The most distinctive residue at this site is a phenylalanine that comes straight after two histidines. It gives a binder a large greasy ring to cover, with polar groups and exposed backbone right beside it. The target is the SprT-like domain-containing protein from Sphingobacteriales, and the sequence here may be only one domain of it. The binder is a 94-residue helical minibinder.

Everything below, structures and outcomes alike, is computed by a model rather than measured. Whether any of these designs really binds is unknown.

Target sequence: MRKQPAKMVKPANPKMDKTLKQKYKEDFAALTTLVNSFDPCGLIGSGAPPDEYDCLTHKLLSAVYNKKTLQELKDLVLHELTHHFAVLPDTATLEEPVKSRFYNNLNNLLAALENKFY

Starting binder sequence: DKAEIRKLIEEILALFQELIDAVAQGAPDSEQARLRVRIVRIAKDSGPFADELQEVIKKAFEQYRKLRKKLKKGGFNAQEAKLLLYDLLESLLK

Folding the sequences together gives this model.
Amino acid sequence: MRKQPAKMVKPANPKMDKTLKQKYKEDFAALTTLVNSFDPCGLIGSGAPPDEYDCLTHKLLSAVYNKKTLQELKDLVLHELTHHFAVLPDTATLEEPVKSRFYNNLNNLLAALENKFY
Amino acid sequence: DKAEIRKLIEEILALFQELIDAVAQGAPDSEQARLRVRIVRIAKDSGPFADELQEVIKKAFEQYRKLRKKLKKGGFNAQEAKLLLYDLLESLLK
Repeated sequence: MRKQPAKMVKPANPKMDKTLKQKYKEDFAALTTLVNSFDPCGLIGSGAPPDEYDCLTHKLLSAVYNKKTLQELKDLVLHELTHHFAVLPDTATLEEPVKSRFYNNLNNLLAALENKFY
Repeated sequence: DKAEIRKLIEEILALFQELIDAVAQGAPDSEQARLRVRIVRIAKDSGPFADELQEVIKKAFEQYRKLRKKLKKGGFNAQEAKLLLYDLLESLLK
């Protein structure tokens, strides 16, 4: 009887699969809380479905796992707001105090992401 | 004024009805999200009515979440969902 390296890769370890799935679920839930608190479109605060930002949250978590910089995370958020939600078609037209409040909230999100995942 | 807030609620109702049709037709998620953003913007940008309209859309969104779930299962039709939202918003005008 011998242990072959190629055959040793065939069995999945169910315990390790559960551990990776649990980590993903915990990270997704944590990031969902941060993104929903950011609530850049006012949707969560107005009672819209709580899964409203799940696509953004998934993309952010993928970017975090790929070690993207905070600037790249910022660019991803702005891109999704402009193209998925049609909220920020031209940031040069945002007026105060809305503009400052938005960027303050975005910077708070980025700081929380850094603290939690970096 | 009661006439102005009624006009705004009618605009909100029309957008909710477009949203129900989009859900029933399986429109892209971004199209549905943009309709919800437009509803929120009307309420928030209504000046003296903002607090009242925020409460109105909160109740309408609670109903919408239930209706969306039923529409996606295929056991409920768009016309029924639109009538339920119409009845809700009309009751809030009283």

The phenylalanine is target F85, next to H83 and H84. The rest of the site includes C41, L43 and S46, a small loop stretch of G47, A48 and P49, and two acids, D51 and E52.

The binder covers it with two helices. On helix 2, S30 rests on H84, A33 on F85, V37 on C41 and L43, and V40 on S46, while R34 works around the histidines and R36 forms a salt bridge with E52. On helix 3, Q54 meets S46, F61 covers G47 and A48, Y64 and R65 sit at P49, and R68 pairs with D51.

Each variant below changes the best design so far, which I call the baseline. Try guessing each result before reading on.

## Variant 1: Q54M

This substitution is on binder helix 3, where Q54 hydrogen-bonds to target S46. Methionine is similar in length but has no amide.

Predicted affinity after Q54M stands below that of the baseline, so Q54 stays. M54 still rests against S46, but the hydrogen bond is gone. The likely reason is polarity: a thioether is a poor replacement for an amide beside a serine hydroxyl.

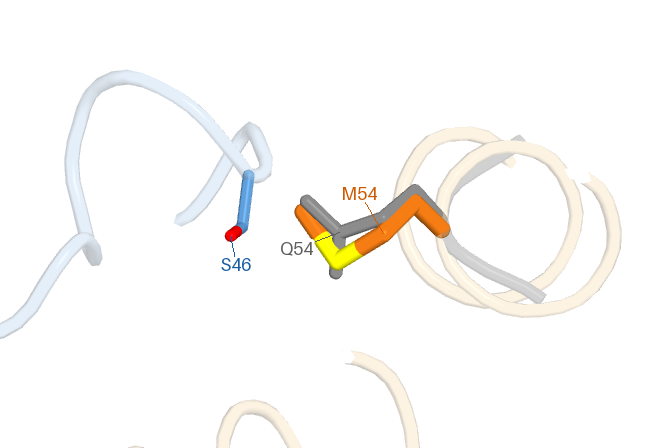
Q54M at target S46, with the old side chain in gray, the new one in orange and the target residue in blue. The close-ups each come from a single predicted structure, whose polar contacts are dashed; the description keeps to bonds found in a majority of the models.

## Variant 2: R34W

R34 is on helix 2, in the middle of the interface. Its side chain hydrogen-bonds to the backbone of target H83 and H84 and lies against F85 and A86. Tryptophan offers a broad aromatic surface instead.

Assessed with R34W, the binder is predicted to underperform the baseline by a wide margin, and R34 is kept. The model gives no trustworthy placement for W34, so there are no new contacts to read. One plausible reason is that the bulky ring system can't take over the polar role R34 plays here.

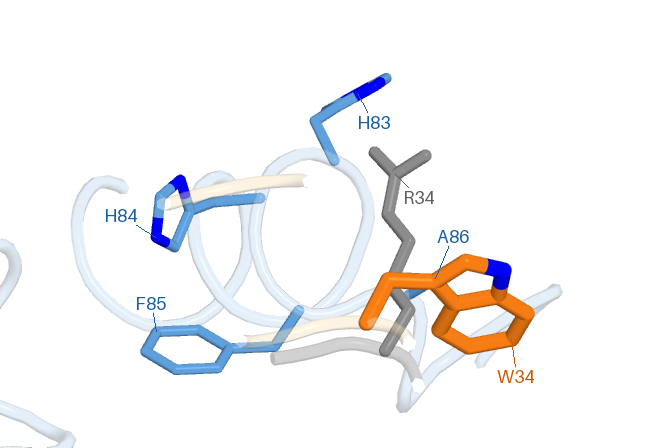
R34W beside target H83, H84, F85 and A86.

## Variant 3: V37E

V37 is one helical turn further along helix 2, and it covers target C41 and L43. The substitution puts a carboxylate where a small greasy side chain was.

It would seem that V37E leaves predicted affinity for the target far lower, so V37 remains. The binding pose is no longer reliable, which means E37's own contacts can't be described. The inference is simple: a negative charge is costly to bury against a leucine.

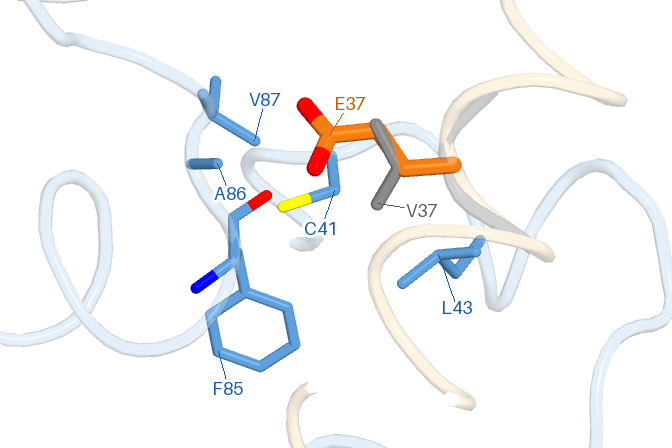
V37E laid onto the earlier design's pose, near target C41, L43, F85, A86 and V87.

## Variant 4: R34D with I57H

Two substitutions come together here. R34D replaces the arginine that bonds to the H83 and H84 backbone and covers F85 and A86. I57H changes a helix 3 residue that only grazes target S46.

The R34D and I57H change seems to hurt predicted binding badly, and neither substitution is carried forward. Neither new side chain has a dependable position. Aspartate is short and negatively charged, so it probably can't do R34's job, but this pair alone can't say how much of the loss belongs to I57H.

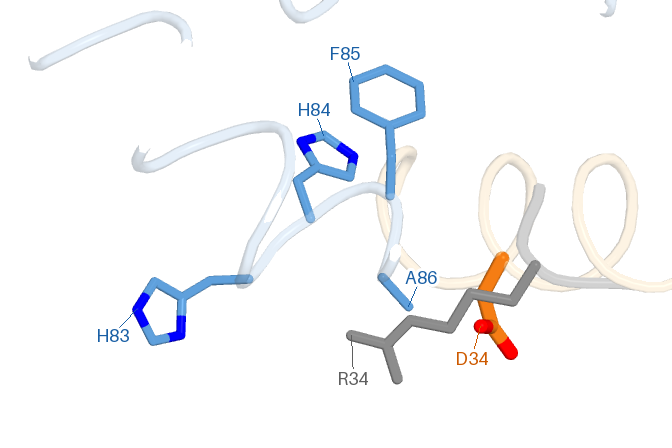
R34D, from the paired variant, beside target H83, H84, F85 and A86.

## Variant 5: Q54R with F61L

Both substitutions are on helix 3. Q54R replaces the glutamine that hydrogen-bonds to target S46, and F61L trims the ring that covers G47 and A48.

Predicted affinity after Q54R and F61L stands far below that of the baseline, which is unchanged. The model doesn't settle on a pose, so neither new residue's contacts can be read. Either substitution could be responsible, and the pair can't separate them.

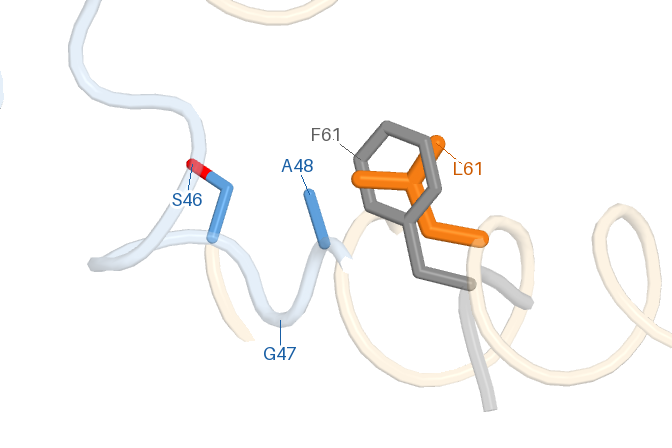
F61L, from the paired variant, near target S46, G47 and A48.

## Variant 6: R34E

This returns to R34 and its bonds to the H83 and H84 backbone, with F85 and A86 alongside. Glutamate is longer than aspartate, and this time nothing else changes.

Assessed alone, R34E gives a binder predicted to underperform the baseline heavily, so the arginine stays. E34 has no reliable placement either. The likely problem is the negative charge, since the extra length over aspartate brings no rescue.

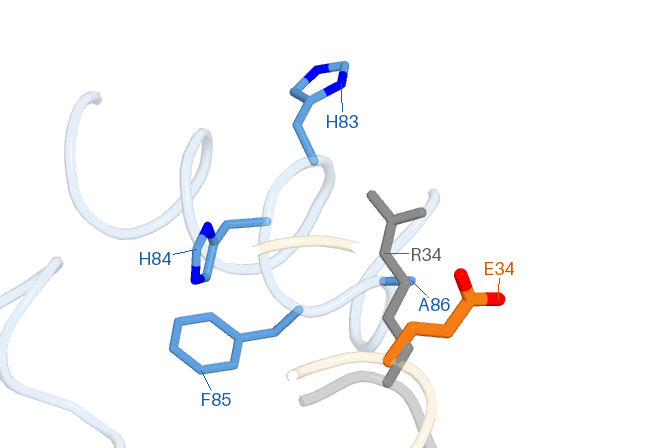
R34E beside target H83, H84, F85 and A86.

## Variant 7: D29I with R34I

D29 sits near the start of helix 2 and makes only marginal contact with target H84. R34 is the same backbone-bonding arginine as before. Both become isoleucine.

It would seem that D29I and R34I together leave predicted affinity far lower, and both original residues are retained. The interface isn't modelled with confidence, so no new contacts can be named. Isoleucine can't hydrogen-bond through its side chain, which may explain a loss at position 34, though D29I's share is unknown.

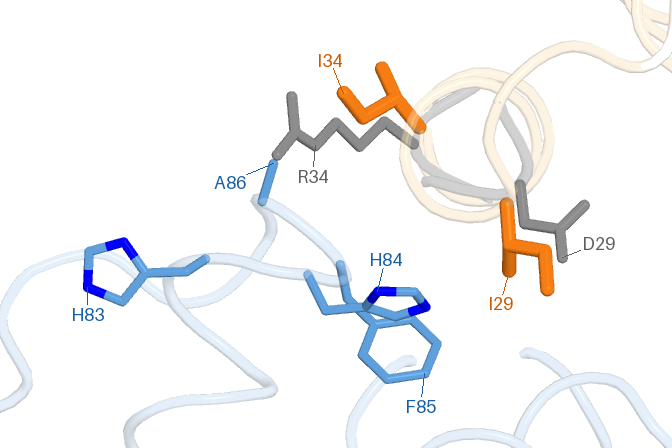
D29I and R34I near target H83, H84, F85 and A86.

## Variant 8: F61L

Here F61L is made by itself. F61 covers the small loop residues G47 and A48 of the target, and leucine is also greasy but smaller and not aromatic.

The F61L change seems to hurt, and by a large margin in the prediction, so F61 stays. L61 can't be placed reliably. The result shows that this substitution is enough to spoil the predicted binding without Q54R. The probable reason is lost size: glycine and alanine offer little bulk of their own, so the binder has to supply it.

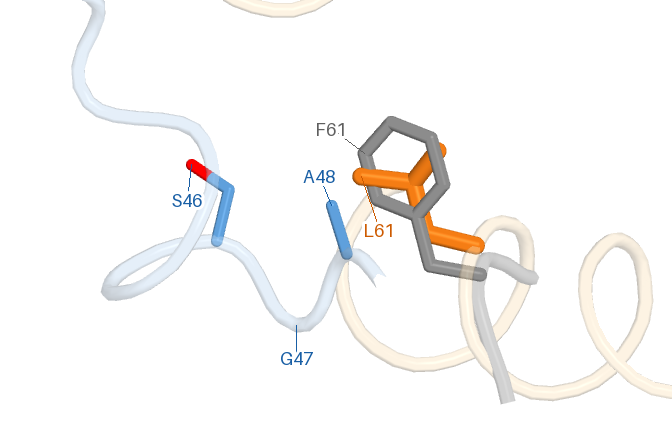
F61L near target S46, G47 and A48.

## Variant 9: R34Q

Position 34 again, still starting from the arginine that bonds to the H83 and H84 backbone and lies on F85 and A86. Glutamine is close to glutamate in size but carries no charge.

Predicted affinity after R34Q stands above that of the baseline, and Q34 becomes part of the new one. Q34 hydrogen-bonds to the backbone of H84 and keeps its contact with F85 and A86, while binder V37 now reaches F85 as well. The comparison with R34E is the useful one: with size nearly matched, a neutral polar group appears to suit this spot where a negative one doesn't.

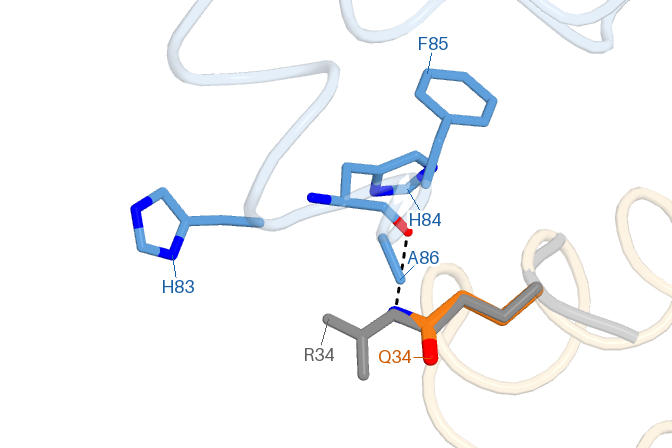
R34Q beside target H83, H84, F85 and A86.

## Variant 10: A33S with Y86R

A33, on helix 2, rests on target F85. Y86 is on helix 4 and has no lasting contact with the target. The substitutions add a hydroxyl at 33 and a positive charge at 86.

Assessed together, A33S and Y86R give a binder predicted to outperform the baseline, and both are carried forward. S33 stays against F85 and adds hydrogen bonds to E52 and H84, while R86 still has no lasting contact. The new bonds make S33 the more likely contributor, but neither substitution is tested alone.

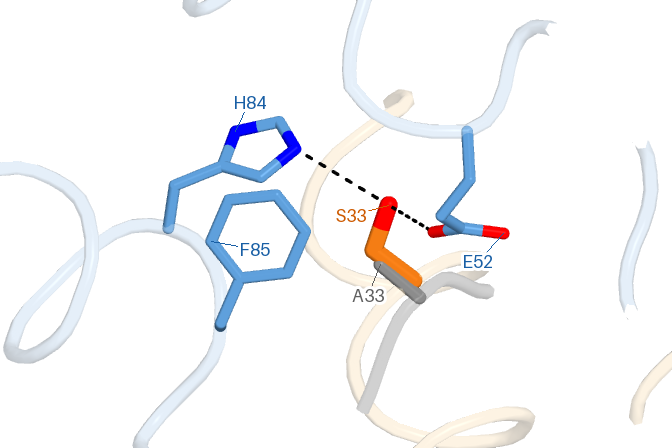
A33S, from the paired variant, near target E52, H84 and F85.

## Variant 11: R41Q

R41 is on helix 2, next to V40, and makes no steady contact with the target. Glutamine is shorter and removes the charge.

It would seem that R41Q leaves predicted affinity where it was, so the baseline keeps R41. Q41 just grazes target V87, and binder Q54 hydrogen-bonds to S46, a contact the current baseline lacks. Neither change shows up as a predicted gain, and the contacts don't explain why.

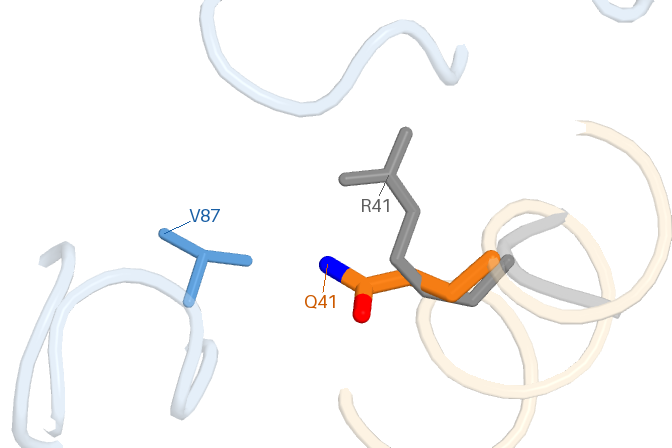
R41Q near target V87.

## Variant 12: R65I

R65 is on helix 3. In the starting design it also bonds to the backbone of G47, but in the current baseline it simply lies against target P49 and P50. Isoleucine swaps a long charged chain for a compact greasy one.

The R65I change seems to help in the prediction, and I65 joins the baseline. I65 sits against P49 and gives up P50. The likely reason is polarity: a greasy side chain is a natural partner for proline.

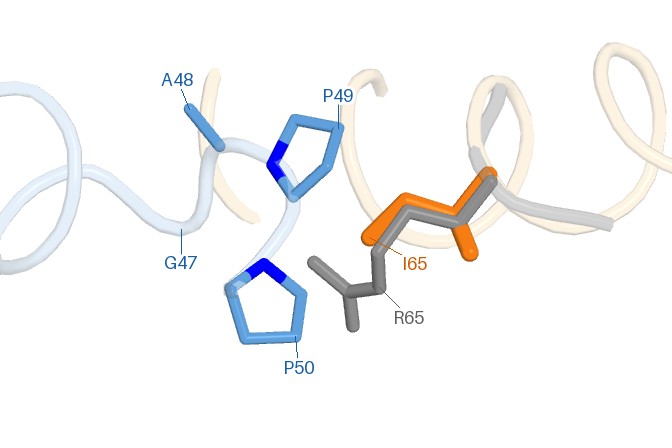
R65I near target G47, A48, P49 and P50.

## Variant 13: S33P

S33 currently hydrogen-bonds to target E52 and H84 and rests on F85. Proline replaces it within helix 2.

Predicted affinity after S33P stands far below that of the baseline, so S33 stays. P33 touches H84 and F85 but has lost both hydrogen bonds. Its neighbors suffer too: S30 loses H84, while Q34 and V37 lose F85. Proline is a well-known helix disruptor, which probably explains why the damage spreads beyond one residue.

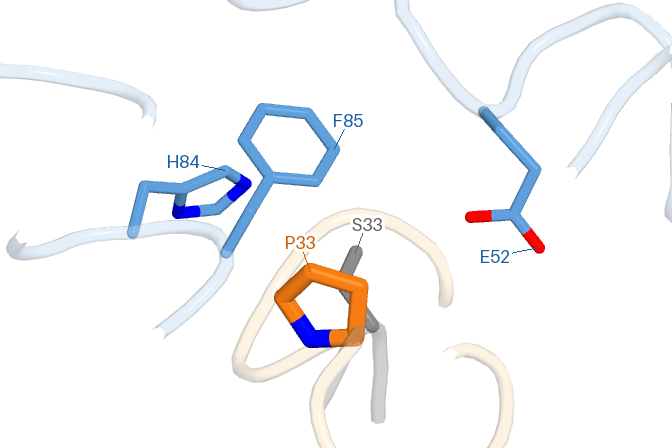
S33P near target E52, H84 and F85.

## Variant 14: V40S

V40 is on helix 2 and rests on target S46. Serine is slightly smaller and polar.

Assessed with V40S, the binder is predicted to underperform the baseline, and V40 is kept. S40 makes only glancing contact with C41, G42, L43 and S46, and binder V37 loses V87. The likely cause is the loss of greasy surface, which a hydroxyl doesn't replace.

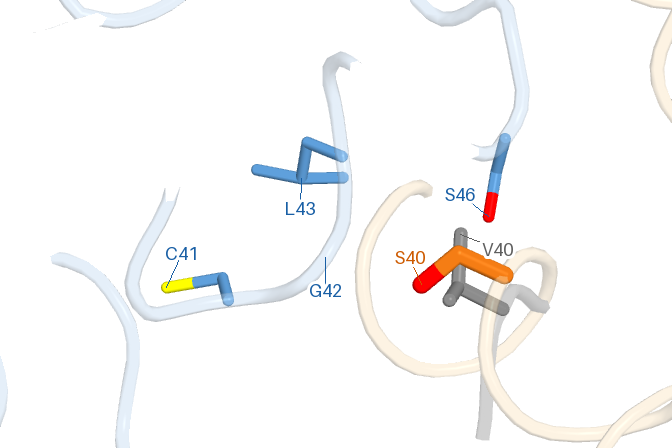
V40S near target C41, G42, L43 and S46.

## Variant 15: I57M

I57, on helix 3, only skims target S46. Methionine is also greasy, but longer and more flexible.

It would seem that I57M leaves predicted affinity lower, so I57 remains. M57 skims S46 just as isoleucine does, so the contacts don't explain the drop.

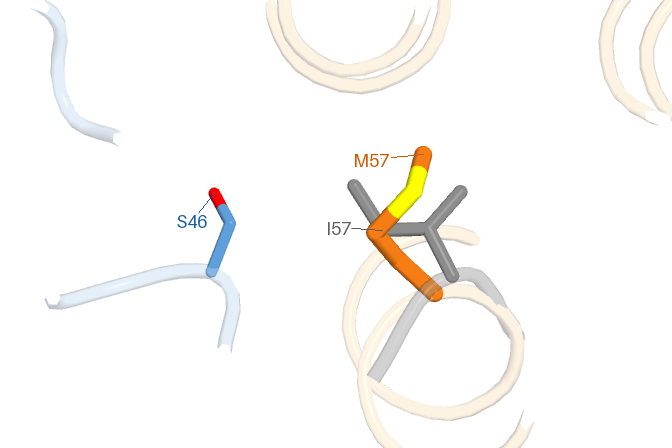
I57M near target S46.

## Variant 16: Q25E with K66D

Q25 is on helix 1 and K66 on helix 3. Neither has a steady contact with the target, and both become acidic.

The Q25E and K66D change seems to do nothing to predicted binding, and the baseline keeps Q25 and K66. E25 and D66 don't make steady contact either, which fits the flat result. It remains a result for the pair, not for each substitution.

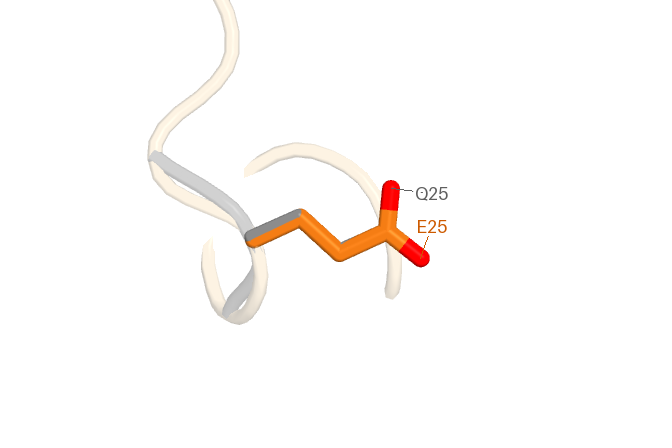
Q25E, from the paired variant, with no target residue close enough to be drawn.

## Variant 17: D29Q

D29, near the start of helix 2, brushes against target H84. Glutamine removes the negative charge and adds a little length.

Predicted affinity after D29Q stands level with that of the baseline, so D29 stays. Q29 brushes H84 in the same way. Binder V37 loses its contact with V87, but that appears to cost little here.

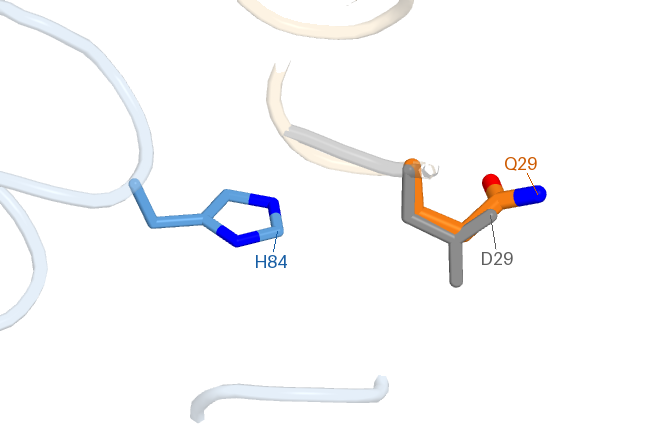
D29Q near target H84.

## The best design

The best design is the baseline after R65I. It carries R34Q, A33S, Y86R and R65I, and its predicted affinity is far above that of the starting design.

Final binder sequence: DKAEIRKLIEEILALFQELIDAVAQGAPDSEQSQLRVRIVRIAKDSGPFADELQEVIKKAFEQYIKLRKKLKKGGFNAQEAKLLLRDLLESLLK

Its interface is modelled with confidence. Q34 now bonds to the backbone of both H83 and H84, and V37 reaches C41, L43, F85 and V87.

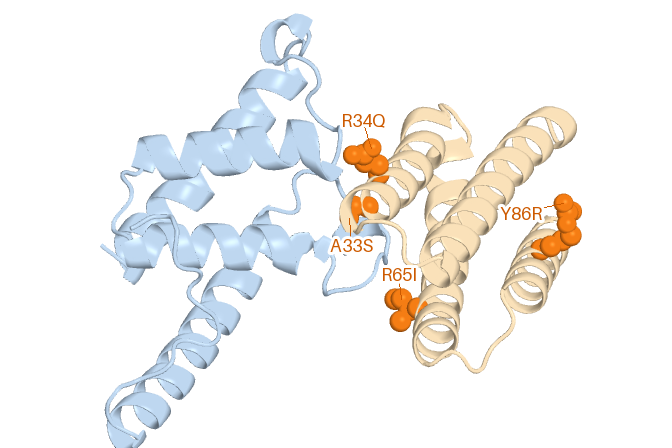
The whole final complex, with the target in pale blue, the binder in pale orange and the side chains that differ from the start as orange spheres.

## What this target wants from a binder

The predictions favor a helix 2 that is polar at 34 and greasy at 37 and 40. Position 34 wants a neutral side chain that can hydrogen-bond to the histidine backbone and still cover F85. Glutamine does best, arginine is workable, and glutamate and tryptophan fare very badly. Aspartate and isoleucine also fail there, though only alongside other substitutions. Position 37 should avoid glutamate, and 40 prefers valine to serine.

At 33, serine looks attractive for its bonds to E52 and H84, but its gain arrives together with Y86R. Proline there is best avoided.

On helix 3, the predictions favor a full aromatic ring at 61 over G47 and A48, and a greasy residue at 65 against P49. Glutamine beats methionine at 54 in the starting design, though regaining its S46 bond later brings no predicted gain. Isoleucine beats methionine at 57, for reasons the contacts don't show.

R36 and R68 pair with the acids E52 and D51, S30 meets H84, and Y64 meets P49. None of these four is varied, so keeping them is a sensible inference, not a tested lesson. R41Q and D29Q change little, so effort is better spent on the positions that face F85, the histidine backbone and the P49 loop.